Mutations in a minibinder against a bacterial response regulator

The target was a bacterial response regulator transcription factor, or possibly one domain of it.

Target sequence: MPVMDGIEVIRRIRAQATPLPFYIIILTGKGEKGDIITGLEAGADDYLSKPFDAGELKARLRVGRRMLDIQKKPAARITELSQALQHIKVLQGILPICSYCKKIRDDKGYWSQVEIYISQHSQADFSHGICPDCKKKYFPELCK

Starting binder sequence: HHHHEEFIPTEYPIPIIYIIREDDAEEARRNVRMIRRVIREMAKEGYEVELIVNFEGRVYRYQ

Predicted complex (target, then binder):
Amino acid sequence: MPVMDGIEVIRRIRAQATPLPFYIIILTGKGEKGDIITGLEAGADDYLSKPFDAGELKARLRVGRRMLDIQKKPAARITELSQALQHIKVLQGILPICSYCKKIRDDKGYWSQVEIYISQHSQADFSHGICPDCKKKYFPELCK
Amino acid sequence: HHHHEEFIPTEYPIPIIYIIREDDAEEARRNVRMIRRVIREMAKEGYEVELIVNFEGRVYRYQ
């Protein structure tokens, strides 16, 4: 049976062609400073000296969870930024608008109201109010 | 046995891997039992951990 020590296991995990975000803690004996250094150089993230209690182990595992969570965030944020940028670019082109009703024609040939089109193609939202011209036109008793 | 144990994980989970270097079987069993208890407690918090033990050059996986 081939014999493999813990350092070689670490090296092989880290040598995989597409490394996963593993967090590796080595468990080491008291006074084995050389094993700690060698393990960390091989790619371990942390160490825990024997003897240890449940509290120490939990603390190390929580650190590892934070580190794994940090490694995942950049990819997710890049995706979010790319999607937001695409929405901005969609709004920068020339929009085919009907001269009479002001609806906008989409890529499939359907005509939609401006506010619906913008809501579907951006993160913009709408609030409702009455401009001064419309207030004067439709609610003249409230002017003044 | 005629089968060699896999000493490198072949699955791609995203867990914490804990490698134990042990040179005493009774101490190793105590440590594994305690570590597995802690892992079960952390699972109640929604945190998955995979335990990998290297004992006498052989690699063992636990959940």

All structures and outcomes were computed rather than measured, with each effect derived by comparing predicted interfaces.

1. Glutamate 22, in the binder's first strand, was mutated to valine. It had formed a salt bridge with target Lys50. With this mutation, the binder was expected to bind less tightly, and the starting design was kept. The variant could not be placed reliably on the target, so loss of the charge pair was only a plausible cause.

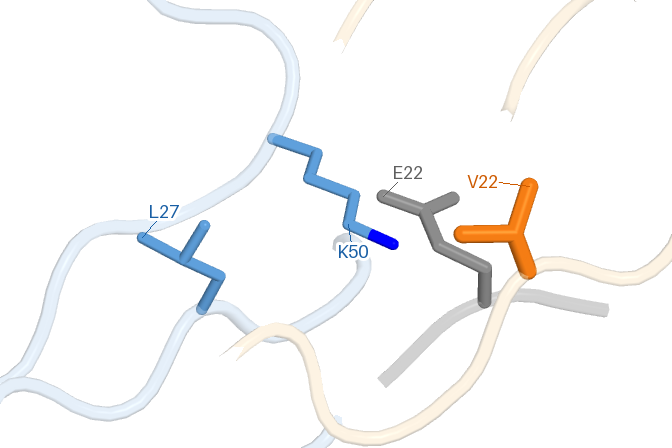
Glutamate 22 to valine near target Leu27 and Lys50, with the old side chain gray, the new one orange and target residues blue. Here and below, any dashes link polar atoms that lie close in one sampled model; a bond that most other predictions lack is treated as absent in the text.

2. Glycine 57, a binder loop residue whose backbone hydrogen-bonded to that of target Met4, was mutated to lysine. The mutation was predicted to be neutral for binding and was not retained. The bond persisted, consistent with a contact that needs no particular side chain.

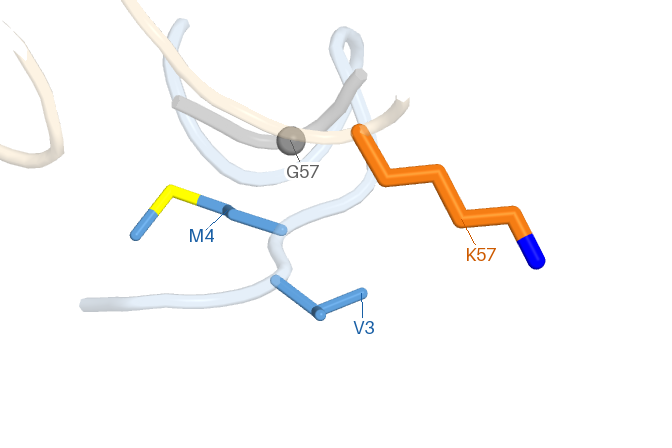
Glycine 57 to lysine, with target Val3 and Met4.

3. Proline 13, in a binder loop that grazed target Leu20, was mutated to isoleucine. If this change were made, binding would probably be unaffected, according to the prediction, and proline was kept. Isoleucine also only brushed Leu20, apparently burying little of its hydrophobic surface.

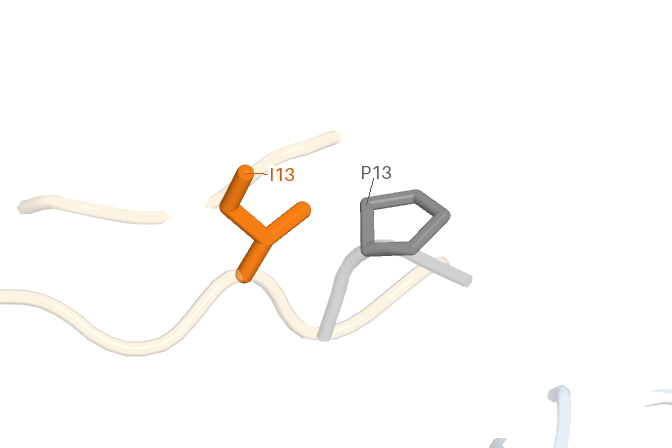
Proline 13 to isoleucine, with the old binder laid onto the new pose and no target residue close enough to draw.

4. Arginine 58, in the binder's third strand and in marginal contact with target Met1, was mutated to tyrosine. Predicted affinity stayed about the same, and arginine was kept. The ring lay against target Val3, a contact that seemed too peripheral to matter.

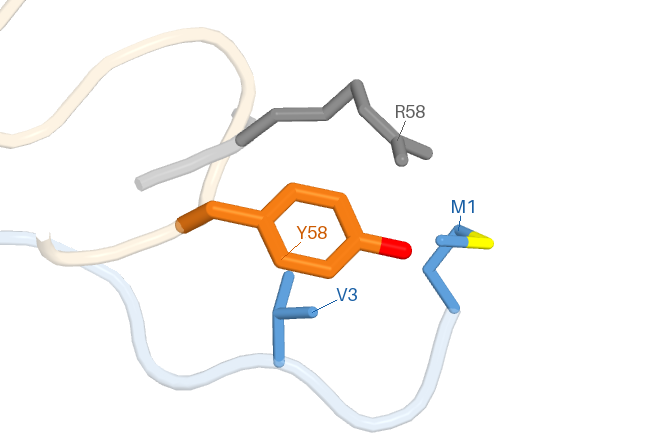
Arginine 58 to tyrosine, with target Met1 and Val3.

5. Two binder mutations were combined: threonine 10 to glycine in a loop and arginine 21 to leucine in the first strand. Thr10 had made no consistent contact, while Arg21 had formed a salt bridge with target Asp35. With both mutations, the binder was expected to bind more tightly, and this became the best design so far. Leu21 rested against target Leu27, and Gly10 grazed target Gln16. The binder repositioned, bringing its Phe7 and Tyr18 against target Ile13 and its Ile17 against target Tyr23. Hydrophobic contact along the strand may have outweighed the salt bridge, but neither mutation was tested alone.

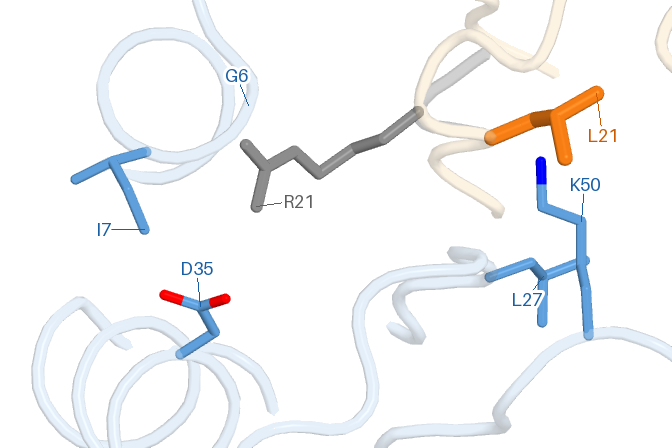
Arginine 21 to leucine, with target Gly6, Ile7, Leu27, Asp35 and Lys50.

6. Glutamate 5, a binder loop residue with no lasting hold on the target, was mutated to alanine. Applied to the best design so far, the mutation was predicted to be neutral for binding and was dropped. Alanine was equally unengaged, suggesting that this position lay outside the interface.

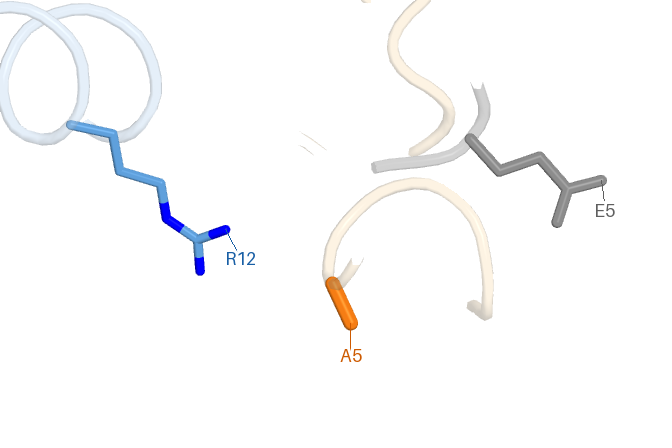
Glutamate 5 to alanine near target Arg12, with the old binder laid onto the new pose.

7. Valine 38, in the binder's helix, was mutated to methionine. It had sat against Ala54, Leu57 and Lys58 of a target helix. The prediction indicated that binding would probably be unchanged if this mutation were made, so valine stayed. Methionine met the same residues. Binder Met42 gained contact with target Arg65, but binder Ile35 lost target Leu27 and Phe52, so the longer side chain may simply have redistributed the packing.

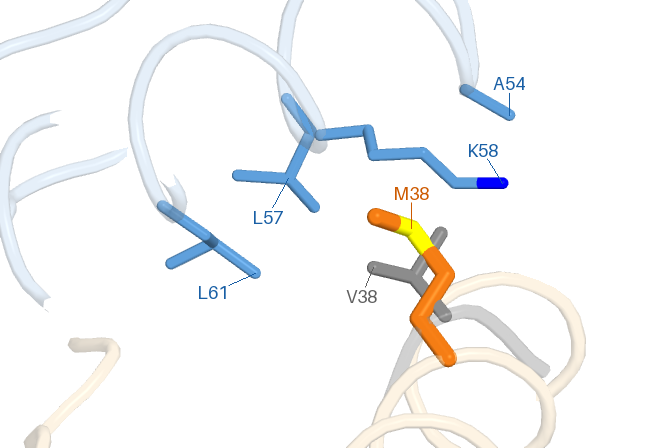
Valine 38 to methionine, with target Ala54, Leu57, Lys58 and Leu61.

8. Methionine 34, a binder helix residue in contact with target Phe52, Asp53 and Ala54, was mutated to aspartate. Predicted affinity went down, and methionine was kept. Asp34 did not engage the target consistently. A short, charged side chain probably could not cover the Phe52 ring and may have been repelled by Asp53.

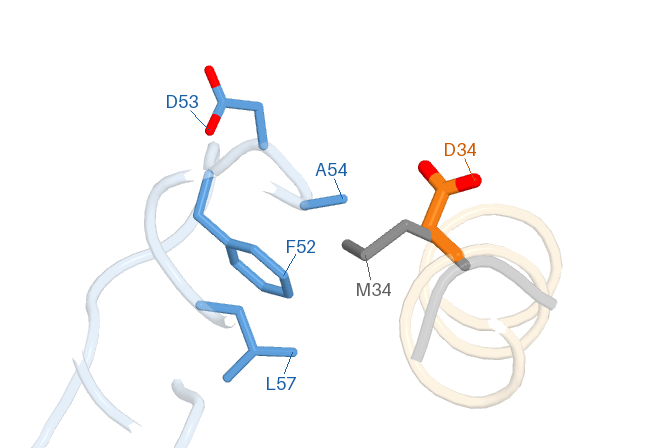
Methionine 34 to aspartate, with target Phe52, Asp53, Ala54 and Leu57.

9. Tyrosine 18, in the binder's first strand, was mutated to phenylalanine. It had contacted target Ile13, Phe22 and Ile24, hydrogen-bonded to Gln16, and paired with the backbone of Tyr23 and Ile25. With phenylalanine, the binder was expected to bind more tightly, and the variant became the best design so far. Phe18 kept all of these contacts except the bond to Gln16, while binder Ile17 gained target Ile25 and Gly64. This largely nonpolar site probably suited a ring without a hydroxyl, which is costly to remove from water.

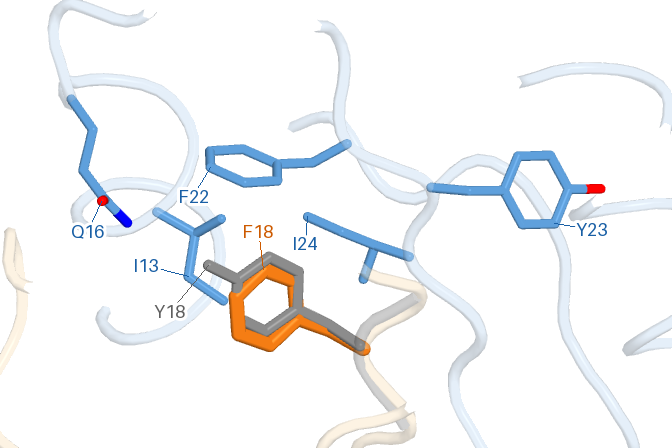
Tyrosine 18 to phenylalanine, with target Ile13, Gln16, Phe22, Tyr23 and Ile24.

10. Two binder loop mutations were combined: tyrosine 12 to phenylalanine and aspartate 23 to tyrosine. Tyr12 had brushed target Gln16, and Asp23 had formed a salt bridge with target Lys50. The pair was predicted to be detrimental to binding and was discarded. Phe12 reached target Ile13 and Phe22, but Tyr23 found no stable partner, and binder Ile20 lost target Val9 and Ile24. Losing the salt bridge was a possible cause, although the two effects could not be separated.

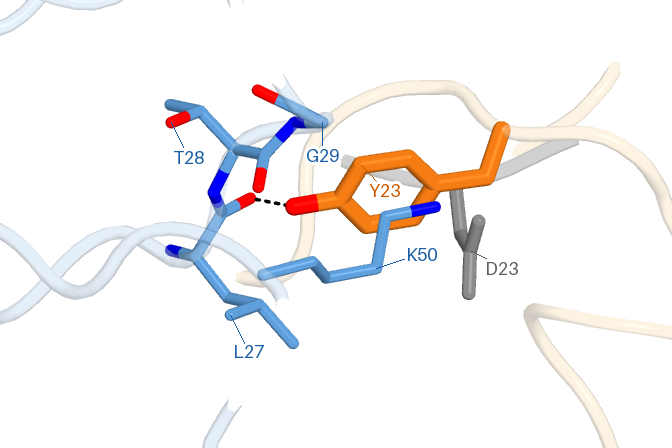
Aspartate 23 to tyrosine, with target Leu27, Thr28, Gly29 and Lys50.

11. Valine 59, in the binder's third strand and resting on target Val9, was mutated to methionine. If this change were made, modelled binding would probably be compromised, so valine was kept. Met59 still met Val9, but binder Ile19 lost target Leu27 and Leu61, and binder Ile20 lost target Ile24. Replacing a compact, strand-favoring residue with a longer one may have unsettled the sheet's fit.

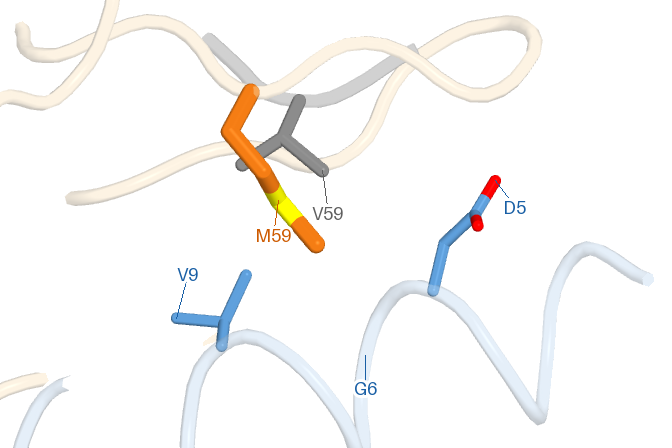
Valine 59 to methionine, with target Asp5, Gly6 and Val9.

12. Proline 9, a binder loop residue lying against target Arg12, was mutated to aspartate. Predicted affinity fell, and the variant was set aside. Despite its complementary charge, Asp9 formed no lasting contact with Arg12, and binder Phe7 lost target Val9. The rigid proline may have helped to hold the loop in place.

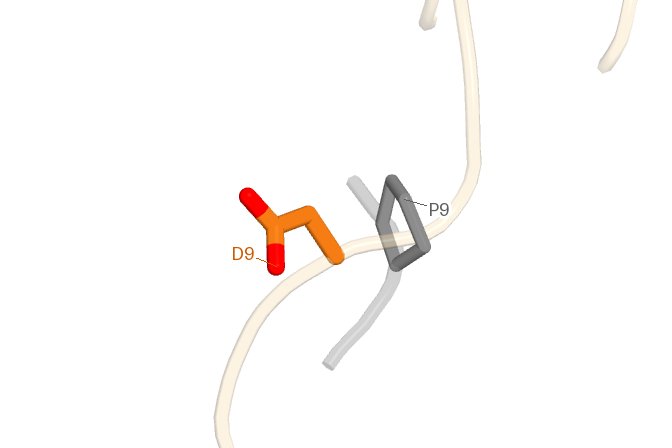
Proline 9 to aspartate, with the old binder laid onto the new pose and no target residue close enough to draw.

13. The binder's loop mutation proline 15 to valine was combined with glutamate 27 to tryptophan in its helix. Pro15 had lightly touched target Leu20, Pro21 and Phe22, and Glu27 had formed a salt bridge with target Lys50. With both, the binder was expected to bind far less tightly, and neither was kept. Val15 contacted target Phe22 and hydrogen-bonded to the Tyr23 backbone, while Trp27 lay against target Lys50 and Phe52. The binder moved, and its Ile16 lost a backbone bond to target Tyr23 as its Ile17 gained one. The missing salt bridge, the altered loop or both could have been responsible.

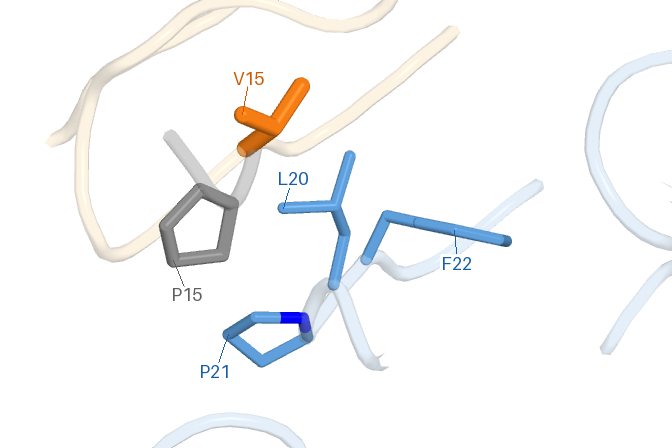
Proline 15 to valine, with target Leu20, Pro21 and Phe22.

14. Isoleucine 20, in the binder's first strand, was mutated to leucine. It had contacted target Val9, Ile10 and Ile24 and paired with the backbone of Ile25 and Leu27. The mutation was predicted to be beneficial for binding, and the variant became the best design so far. Leu20 touched only target Leu27, and the strand slipped by one residue. Binder Ile19 took over the backbone pairing, and binder Phe18 now faced target Ile25, Leu27, Leu57 and Leu61. The gain probably came from this reseating of the whole strand more than from leucine's own contact.

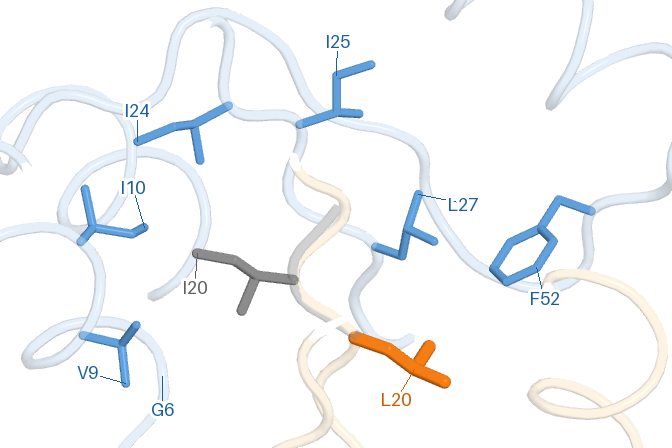
Isoleucine 20 to leucine, with target Gly6, Val9, Ile10, Ile24, Ile25, Leu27 and Phe52.

15. Methionine 34 in the binder's helix, now against target Phe52, Asp53 and Leu57, was mutated to leucine. If this change were made, computed binding would probably be unaltered, and methionine was retained. Leucine preserved those contacts and added target Ala54. Together with the aspartate variant, this suggested that the site needed a sizeable hydrophobic group, though not methionine specifically.

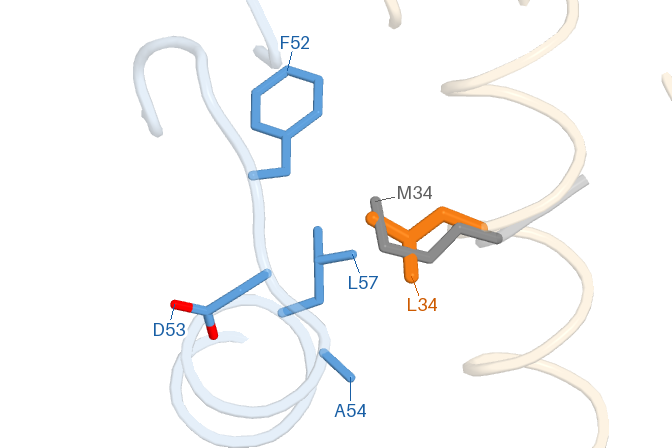
Methionine 34 to leucine, with target Phe52, Asp53, Ala54 and Leu57.

16. Proline 15, in a binder loop skimming target Phe22 and Tyr23, was mutated to alanine. Predicted affinity went down, and proline stayed. Ala15 formed a backbone hydrogen bond with target Tyr23, as valine had, while binder Asn54 lost its bond to target Gly6. Proline's restraint just before the first strand may have been worth more than the added bond.

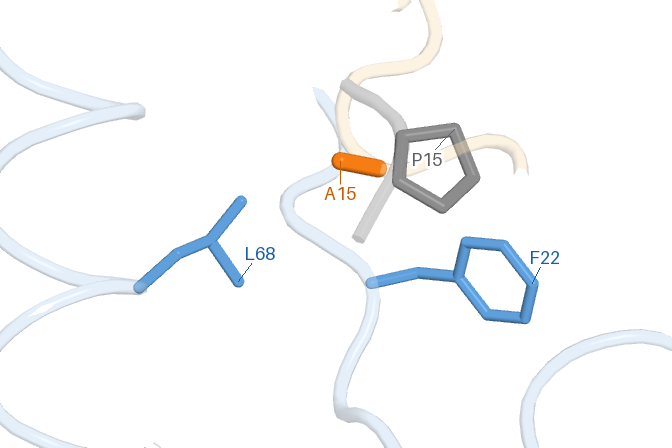
Proline 15 to alanine, with target Phe22 and Leu68.

17. Phenylalanine 7, a binder loop residue that no longer met the target consistently, was mutated to tyrosine. With this mutation, the binder was expected to bind about as tightly, and phenylalanine was kept. Tyr7 was likewise unengaged, so its hydroxyl probably faced solvent.

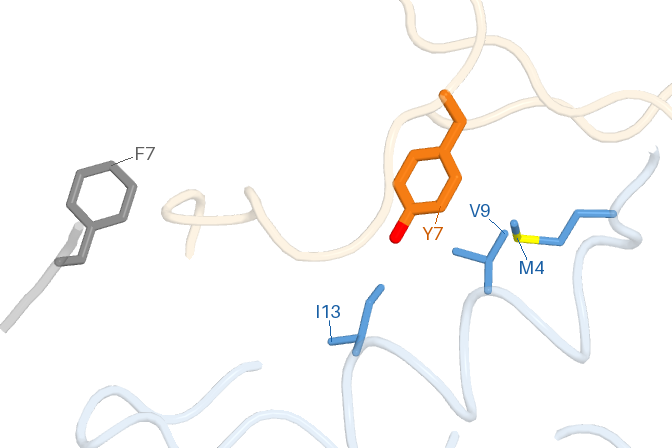
Phenylalanine 7 to tyrosine near target Met4, Val9 and Ile13, with the old binder laid onto the new pose.

18. Isoleucine 14, a binder loop residue in glancing contact with target Phe22, was mutated to valine. The mutation was predicted to be neutral for binding and was not adopted. Valine touched Phe22 just as lightly, suggesting that the extra carbon had contributed little.

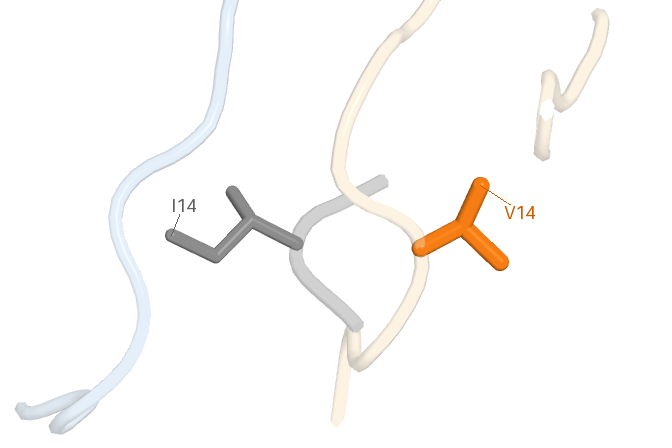
Isoleucine 14 to valine, with the old binder laid onto the new pose and no target residue close enough to draw.

The best design overall was variant 14, which carried threonine 10 to glycine, tyrosine 18 to phenylalanine, isoleucine 20 to leucine and arginine 21 to leucine. Its predicted binding was far better than that of the starting design, and its interface was modelled with confidence.

Final binder sequence: HHHHEEFIPGEYPIPIIFILLEDDAEEARRNVRMIRRVIREMAKEGYEVELIVNFEGRVYRYQ

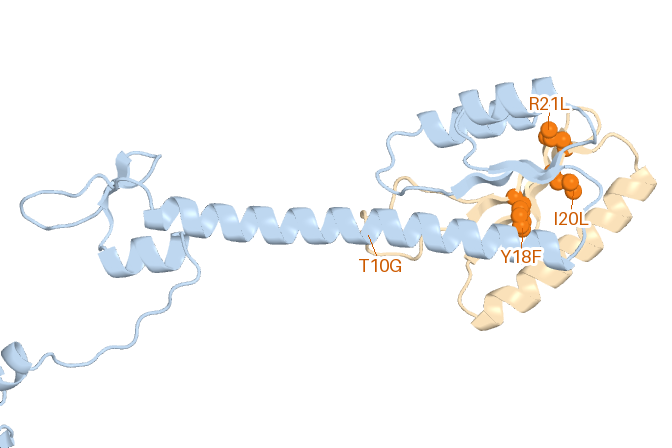
The final complex, with the target pale blue, the binder pale orange and side chains that differ from the start as orange spheres.

The predictions favored a hydrophobic binder strand at positions 16 to 21, paired through its backbone with target Tyr23, Ile25 and Leu27, with phenylalanine at 18 and leucine at 20. Beside it, they favored nonpolar helix residues at binder positions 34, 35, 38 and 42, covering target Phe52, Leu57 and Leu61, and a compact valine at 59 against target Val9. Acidic residues completed the interface, with binder Glu22 and Glu27 meeting target Lys50 and binder Glu41 meeting target Lys58. The predictions disfavored aspartate at binder position 34, methionine at 59 and the tested replacements of Pro9 and Pro15. Every variant that removed an acidic partner of target Lys50 was also predicted to bind less well, although only binder Glu22 was tested alone. Mutations at binder positions 5, 7, 13, 14, 57 and 58 made little predicted difference.